# Nanobody design against a Campylobacter EcoPI Mod protein

The target is the type III restriction-modification system EcoPI enzyme Mod from Campylobacter, possibly a single domain of it.

Target sequence: MTALLTTFAVYDGIKLTDEPKRVDLEGYEGYYAQKKLYLINENFNGKNLKALVEKIDSDKEFAPEKIVIYEPSFESSRWRELDEVIKNYANKKNLQISLIARH

Starting nanobody, numbered sequentially: EVQLVESGGGLVQPGGSLRLSCTASGMIYNIKSMGWYRQAPGNQRELAATISGGGSTNYADSVKGRFTISRDKNTVYLQMNSLKPEDTAVYYCHLLLREGPNVEHEYWGQGTQVTVSS

Computed backbone of the complex, before any changes:
């Protein structure tokens, strides 16, 4: 677990015994625990976003209620695209998924 | 560009008082909440106190009646009275800014040490 991921997990009160699990999104590695998805690595792109939506739709045990991004790893246009796509998907499925841009 | 500038930590005897402050500078608008979280050695970070943009306060049970949070524009204060050794921790300023209905921007201070010791 990287130092940044550990710091974020501690900020969110995730217990050390509940280490976030790796989530592969078409070659982009995210981390998931307690209905929070952490996107901290650089180079998140459109293929990864499509994979994210498909995984939420198909995997009943993957149900993020919050998506936490490390803002310095994202271009502004990229994480705004993420927000728009997730918002549209959540509205269609009557879900509530919020985005936290952690600076 | 948003920065949190903390002050007021230090060493104090049991029963003493300290007042923490944290000023948010930069482009500050639509404050959802400001507050203080604390982390003692070997423990997880926990809420101490928060105040919403509308003025609603929330306190951890362990500090109710002893700590008072208040806010003046972009500055949040934590008045800590009747301090106990159990209050020894690094106190982190926390800021949430709302951008639209589903987006929040979260900022943390670097933390200030509070030590309560005889």
């Amino acid at each position: 677990m990287t130092a940044l991921l550990t710091t974020f997990a501690v900020y969110d009160g995730i217990k050390l015994t509940d280490e976030p699990k790796r989530v592969d999104l078409e070659g982009y590695e995210g981390y998931y625990a307690q209905k929070k998805l952490y996107l901290i690595n650089e180079n998140f792109n459109g293929k990864n976003l499509k994979a994210l939506v498909e995984k939420i739709d198909s995997d009943k045990e993957f149900a993020p209620e919050k998506i936490v991004i490390y803002e310095p790893s994202f271009e502004s246009s990229r994480w705004r695209e993420l927000d728009e796509v997730i918002k549209n998907y959540a509205n269609k499925k009557n879900l509530q998924i919020s985005l936290i841009a952690r600076h | 560009e948003v920065q949190l500038v903390e002050s007021g930590g230090g060493l104090v005897q049991p029963g003493g008082s300290l007042r923490l402050s944290c000023t948010a500078s930069g482009m500050i608008y639509n404050i959802k909440s400001m507050g203080w979280y604390r982390q003692a050695p070997g423990n997880q970070r926990e809420l101490a106190a928060t105040i919403s943009g509308g003025g609603s306060t929330n306190y951890a049970d362990s500090v109710k009646g002893r700590f008072t949070i208040s806010r003046d524009k972009n500055t949040v204060y934590l008045q800590m009275n009747s301090l106990k050794p159990e209050d020894t921790a690094v106190y982190y300023c926390h800021l949430l800014l709302r951008e639209g209905p589903n987006v929040e921007h979260e900022y943390w201070g670097q933390g200030t040490q509070v030590t309560v010791s005889s």

No binding measurements enter this review; every structure and every effect is a prediction.

## CDR3 along the target's terminal strand

With p.Pro101Val, p.Asn102Phe and p.His105Met, the binder is expected to bind less tightly. In the starting sequence, Pro101 makes no lasting contact, Asn102 pairs its backbone with target Leu99, and His105 rests on target Trp79, Ala101 and His103, hydrogen bonding to the last. The design cannot be placed reliably, so the cause stays open.

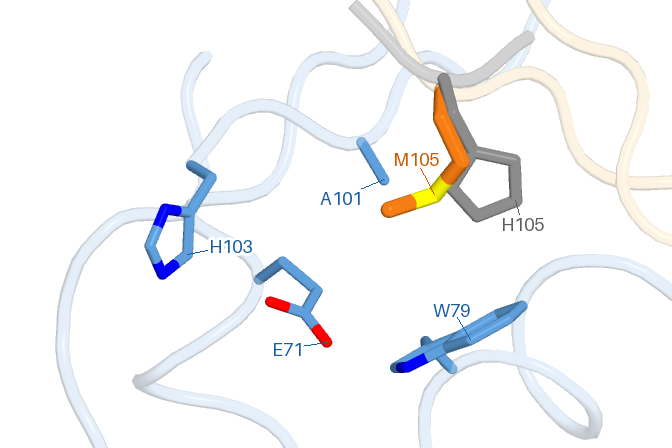
Binder p.His105Met near target Trp79, Ala101 and His103, with the old side chain gray, the new one orange and target residues blue. Here and below, any dashes link polar atoms that lie close in one sampled model; a bond that most other predictions lack is treated as absent in the text.

Carrying p.Pro101Val, p.Val103Leu and p.Glu104Ala, the binder is greatly improved in predicted binding. Val101 lies against target Asp83, Glu84 and Lys87. Where Val103 touched target Trp79 and Asp83, the longer Leu103 spans Trp79, Leu99 and Ala101, a hydrophobic patch between helix and strand. Ala104 gives up packing on target Ile100 but keeps its backbone pairing with Leu99 and Ala101.

The backbones of binder residues 101 to 103 now hydrogen bond to target Asp83, although Asn102 loses its pairing with target Leu99. Removing proline frees a backbone NH, which may help the loop settle around the carboxylate, but no mutation is tested alone. This design becomes the parent sequence.

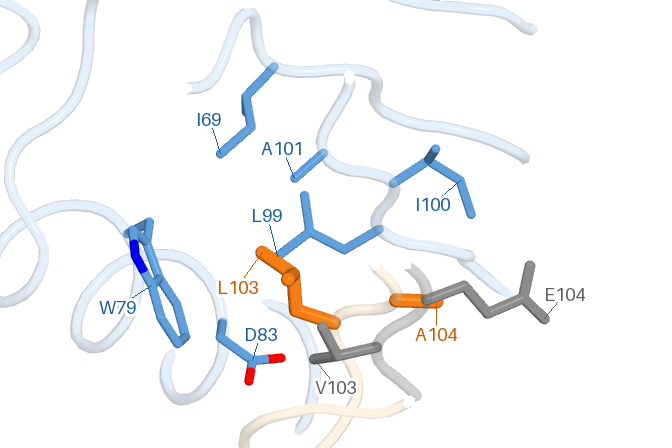
Binder p.Val103Leu and p.Glu104Ala with target Trp79, Asp83, Leu99, Ile100 and Ala101.

The engagement of the p.Leu96Phe, p.Leu103Tyr design with the target likely fades sharply. Binder Leu96 only grazes target Ile100, whereas Leu103 occupies the hydrophobic patch. No dependable binding mode emerges; a rigid tyrosine ring may be too large for that space.

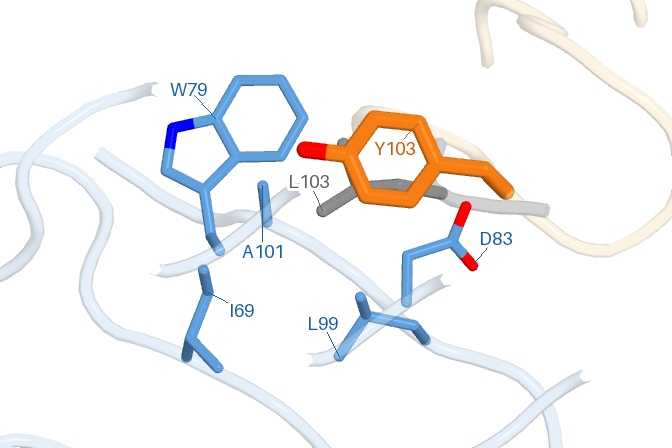
Binder p.Leu103Tyr among target Ile69, Trp79, Asp83, Leu99 and Ala101.

With p.Glu106Tyr and p.Tyr107Ile, predicted binding suffers badly. In the parent sequence, Glu106 forms a salt bridge with target Arg102, leans on Ile100 and pairs its backbone with Ala101, while Tyr107 has no persistent contact. The design's position is unresolved, but losing the charge pair is a plausible cost.

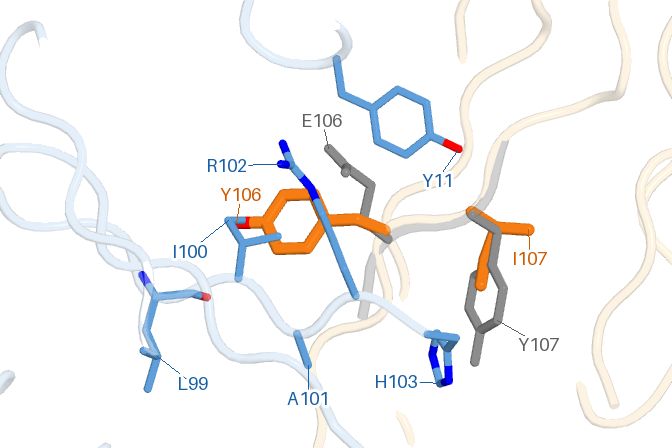
Binder p.Glu106Tyr and p.Tyr107Ile, overlaid on the parent's pose, near target Tyr11 and Leu99 through His103.

With p.Leu103Gln and p.Tyr107Gly, the binder is expected to bind far less tightly, and its placement becomes uncertain. Glutamine would bring a polar amide to the greasy surface of target Trp79, Leu99 and Ala101. Glycine removes no steady contact but could loosen the base of the loop.

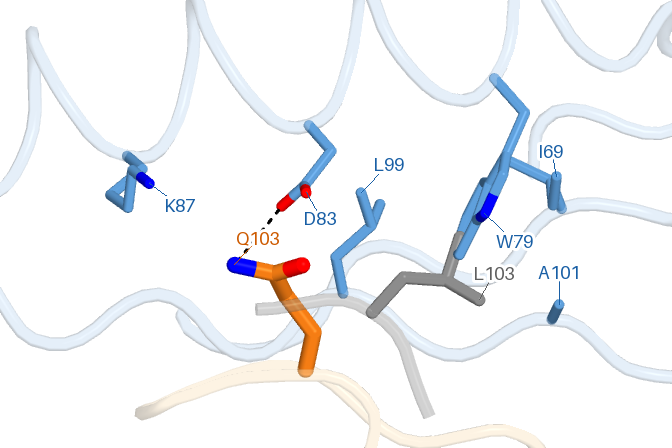
Binder p.Leu103Gln with target Ile69, Trp79, Asp83, Leu99 and Ala101.

## CDR3 around target Glu71 and Trp79

Carrying p.Glu99Lys and p.His105Met, the binder is improved in predicted binding over the parent sequence. Like the glutamate before it, Lys99 rests on target Trp79, and it adds a salt bridge to Glu71. His105 hydrogen bonded to that glutamate and touched target Ala101; Met105 instead lies across Glu71, Ala101, Arg102 and His103. Binder Leu103 also reaches target Ile69 and Ile100.

A positive charge near Glu71 and a flexible nonpolar chain beside it appear to suit this surface, though their contributions cannot be separated. Both mutations join the parent sequence.

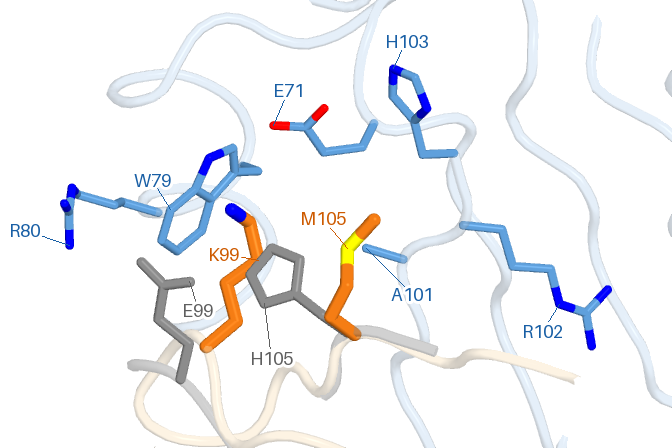
Binder p.Glu99Lys and p.His105Met with target Glu71, Trp79, Ala101, Arg102 and His103.

The engagement of the p.Leu96Lys, p.Lys99Asn, p.Leu103Phe design likely fades steeply. Asparagine cannot supply the salt bridge to target Glu71, phenylalanine may crowd the leucine's site, and Lys96 would put a charge near target Ile100. Without a trustworthy pose, these remain possibilities.

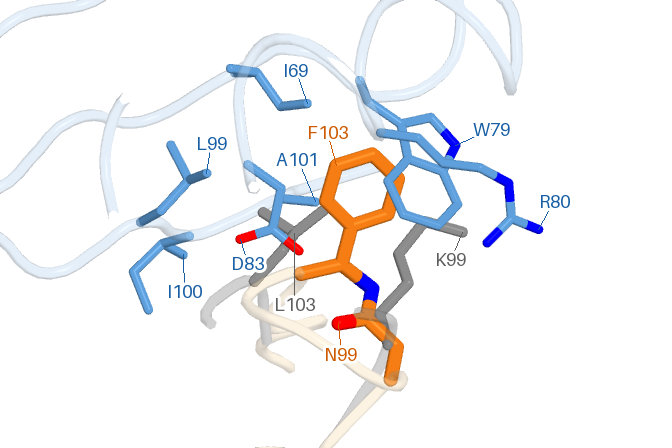
Binder p.Leu103Phe and p.Lys99Asn, overlaid on the parent's pose, near target Ile69, Trp79, Asp83 and Leu99.

With p.Lys99Tyr and p.Glu106Gln, predicted binding suffers. The mutations remove the charges that pair with target Glu71 and Arg102, and the nanobody docks differently. Tyr99 now meets target Leu49, Lys50, Val53 and Val85, while Gln106 finds no stable partner. The two salt bridges may therefore help fix the binder's orientation.

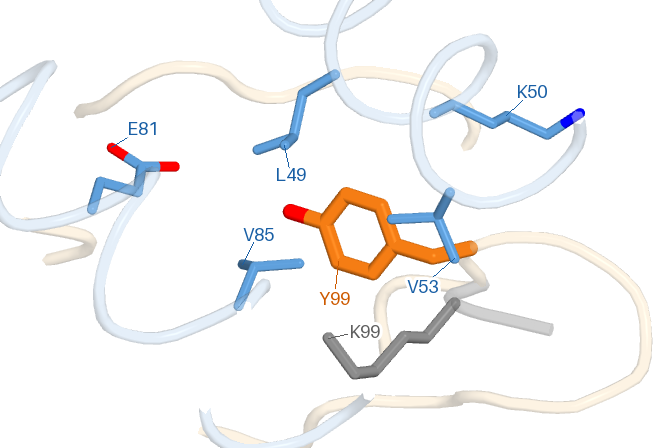
Binder p.Lys99Tyr, with the parent overlaid on the new pose, beside target Leu49, Lys50, Val53 and Val85.

With p.Gly100Tyr and p.Met105Phe, the binder is expected to bind less tightly. Gly100 only skims the target helix, whereas Tyr100 lies on its Trp79 and Arg80 and hydrogen bonds to the arginine. Phe105 keeps target Glu71 and Ala101 but trades Arg102 and His103 for Trp79. Meanwhile, binder Lys99 loses both Glu71 and Trp79, and Leu103 loses target Ile69. The added rings seem to displace more useful contacts than they create.

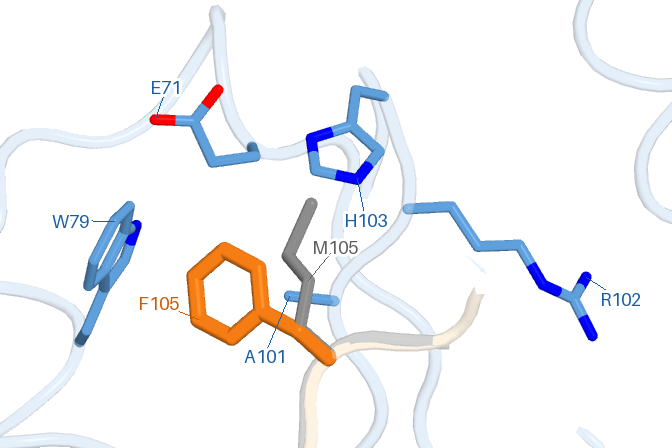
Binder p.Met105Phe with target Glu71, Trp79, Ala101, Arg102 and His103.

## The surface between the target's helix and strand

Carrying p.Leu103Asn and p.Met105Leu, the binder is severely impaired in predicted binding and has no well-defined docking position. Asparagine is a poor chemical match for target Ile69, Trp79 and Leu99. A branched leucine may also lack methionine's reach from target Glu71 to His103.

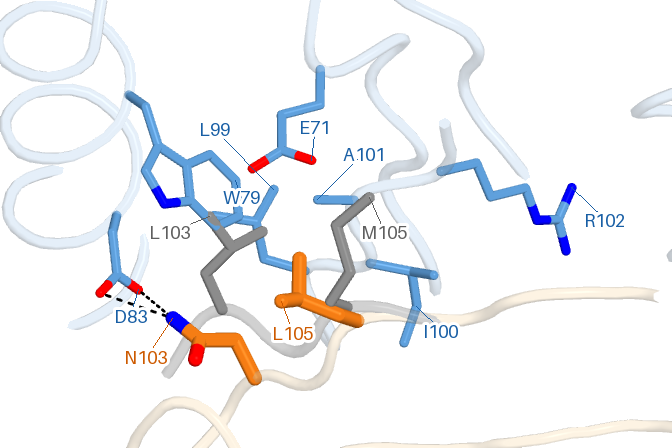
Binder p.Leu103Asn and p.Met105Leu with target Glu71, Trp79, Asp83 and Leu99 through Arg102.

The engagement of the p.Leu103Phe, p.Glu106Leu design likely falls away sharply. A ring replaces the leucine next to target Trp79, and the charge that pairs with target Arg102 disappears. The complex is too uncertain to show which matters more.

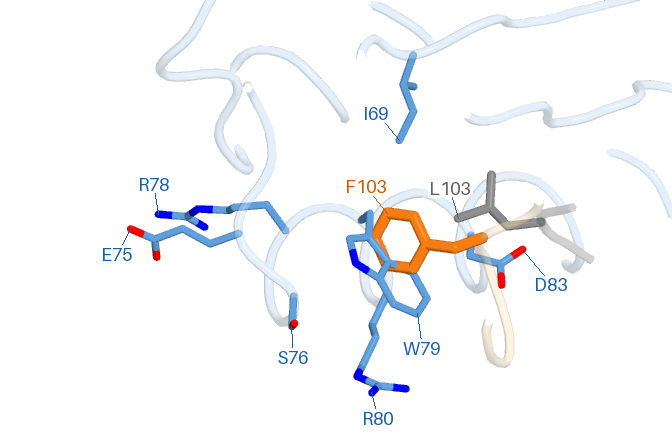
Binder p.Leu103Phe, overlaid on the parent's pose, near target Ile69, Trp79, Arg80 and Asp83.

With p.Gly54Asp, p.Asn58Lys and p.Asn102Phe, predicted binding is essentially unaffected. The two CDR2 positions make no steady contact before or after. Phe102 retains the backbone hydrogen bond to target Asp83 and exchanges asparagine's bond to the Ile97 backbone for packing on Lys87, Ala90 and Leu99. This looks like an even trade, and the parent sequence stays as it is.

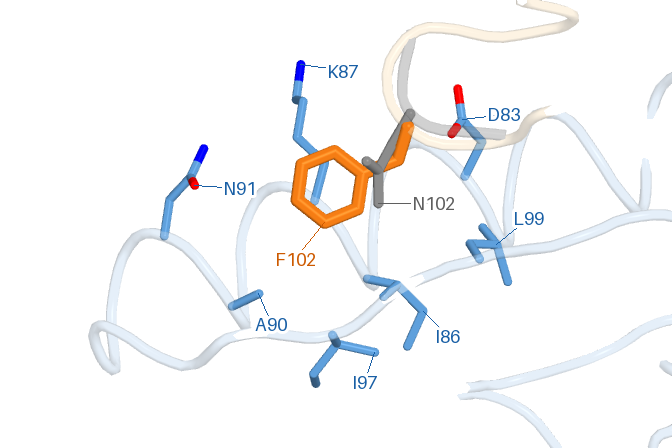
Binder p.Asn102Phe with target Asp83, Lys87, Ala90, Ile97 and Leu99.

With p.Leu103Asn and p.Met105Asn, the binder is expected to bind much less tightly. No convincing pose is found. Both nonpolar chains flanking target Ala101 become small amides, which would cover less surface and cost more to withdraw from water.

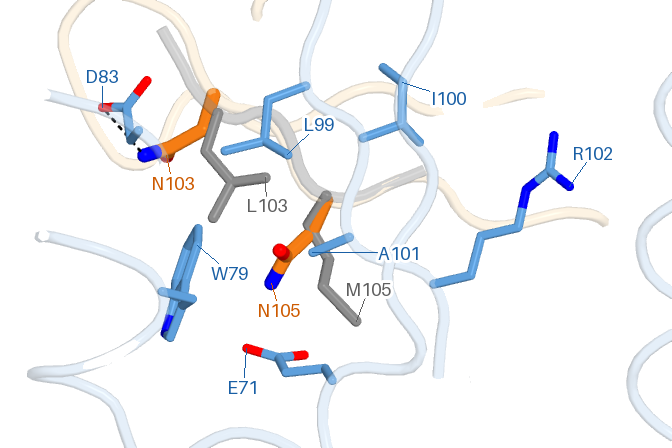
Binder p.Leu103Asn and p.Met105Asn with target Glu71, Trp79, Asp83 and Leu99 through Arg102.

Carrying p.Leu96Ile, p.Leu103Asn and p.Ala104Phe, the binder is heavily impaired in predicted binding. Asn103 hydrogen bonds to target Asp83 and still touches Trp79 and Leu99, but lacks leucine's contacts with Ile69, Ile100 and Ala101. Phe104 keeps the backbone pairing and adds packing on target Ser98 and Ile100, while Ile96 makes no lasting contact. Elsewhere, binder Lys99 loses its salt bridge and Val101 loses its hydrogen bond to target Asp83. Extra contact along the strand apparently cannot offset these losses.

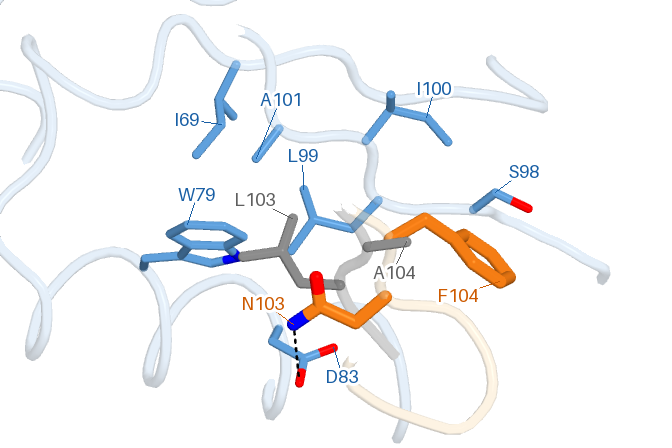
Binder p.Leu103Asn and p.Ala104Phe with target Ile69, Trp79, Asp83 and Ser98 through Ala101.

## The CDR3 turn and its flanks

The engagement of the p.Leu96Trp, p.Gly100Val design likely fades greatly, and its placement is unreliable. Both original residues make only glancing contact with the target, so contacts do not explain the result. The turn may need glycine's backbone freedom, or tryptophan may disturb the loop's base.

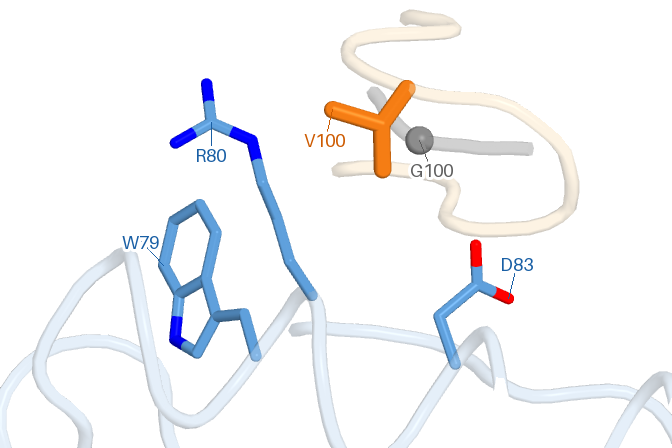
Binder p.Gly100Val beside target Trp79, Arg80 and Asp83.

With p.Leu96Ile, p.Lys99Val and p.Met105Lys, predicted binding suffers greatly. Ile96 brushes target Ile100 as leucine did, and Val99 loses hold of the target. Lys105 takes over the salt bridge to target Glu71 but lacks methionine's packing, and binder Leu103 slips off target Ile69. The charge pair alone seems insufficient without the surrounding nonpolar contact.

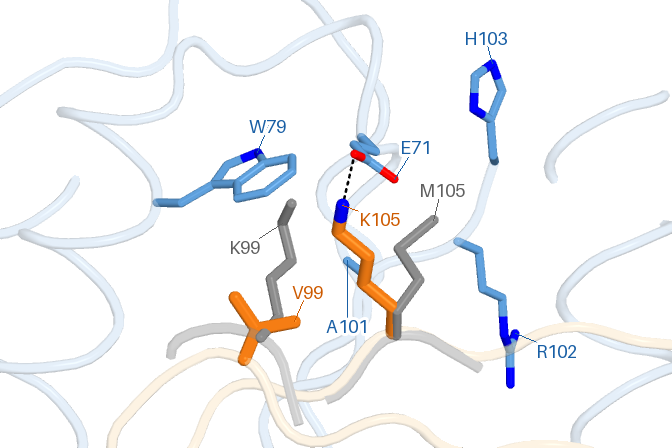
Binder p.Met105Lys and p.Lys99Val with target Glu71, Trp79, Ala101, Arg102 and His103.

With p.Val101Gln and p.Leu103Val, the binder is expected to bind less tightly. Both positions keep their backbone bonds to target Asp83, and Gln101 hydrogen bonds to Lys87 where valine packed against it. Val103 still touches target Trp79 and Leu99 but no longer reaches Ile69, Ile100 or Ala101, suggesting that length matters here as well as hydrophobicity.

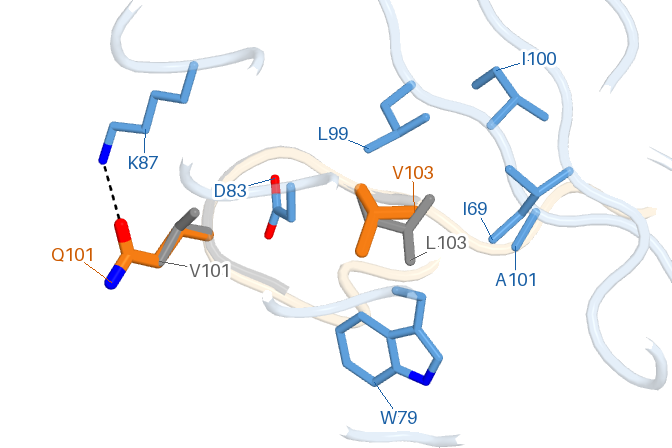
Binder p.Leu103Val and p.Val101Gln with target Ile69, Trp79, Asp83, Lys87 and Leu99 through Ala101.

Carrying p.Leu96Tyr, p.Gly100Pro and p.Ala104Thr, the binder is strongly impaired in predicted binding. Tyr96 sits more fully on target Ile100, and binder Glu106 gains a salt bridge to target Lys66. However, Pro100 makes no steady contact, Thr104 loses the backbone pairing with target Leu99, and binder Val101 loses its bond to target Asp83. Proline's rigidity may reshape the turn, though the other mutations could contribute.

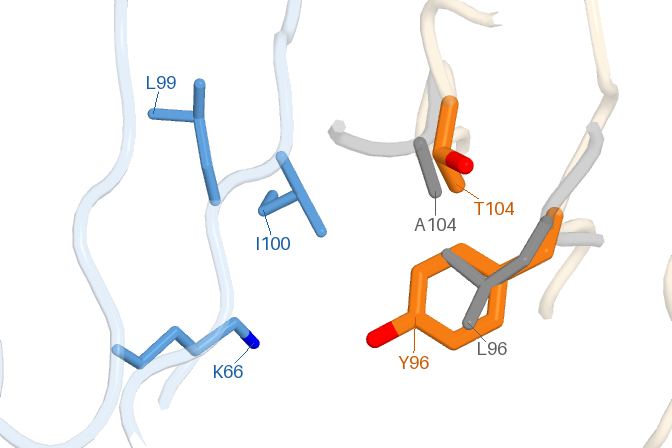
Binder p.Ala104Thr and p.Leu96Tyr with target Lys66, Leu99 and Ile100.

## The complete interface

The best design carries p.Glu99Lys, p.Pro101Val, p.Val103Leu, p.Glu104Ala and p.His105Met. It is predicted to bind far better than the starting nanobody, with moderate confidence in the modelled interface.

Final sequence: EVQLVESGGGLVQPGGSLRLSCTASGMIYNIKSMGWYRQAPGNQRELAATISGGGSTNYADSVKGRFTISRDKNTVYLQMNSLKPEDTAVYYCHLLLRKGVNLAMEYWGQGTQVTVSS

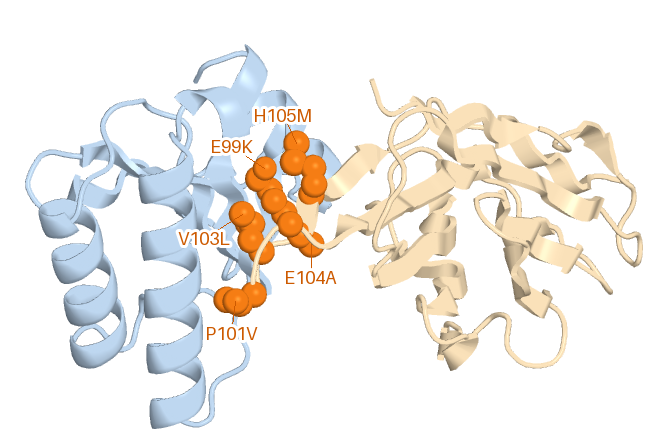
The whole final complex, with the target pale blue, the binder pale orange and side chains that differ from the start as orange spheres.

The predictions favor a CDR3 that pairs its backbone with the target's strand through positions 104 and 106, while the backbones of 101 to 103 hydrogen bond to target Asp83. Leucine is preferred at 103, against target Ile69, Trp79 and Leu99 through Ala101, with flexible, nonpolar methionine at 105. Lysine at 99 and glutamate at 106 complement target Glu71 and Arg102. Valine suits binder position 101, alanine suffices at 104, and 102 accepts asparagine or phenylalanine. Framework Gln44 and Trp108 add peripheral packing on the target's Tyr11 to Lys15 stretch.

The predictions argue against aromatic, polar or shorter residues at binder position 103, removing either salt-bridging charge, and replacing Met105, Gly100 or Leu96. Because every design combines mutations, these preferences are inferred from recurring patterns. New contacts appear unlikely to help if they cost the leucine's packing, the charge pairs or the backbone hydrogen bonds.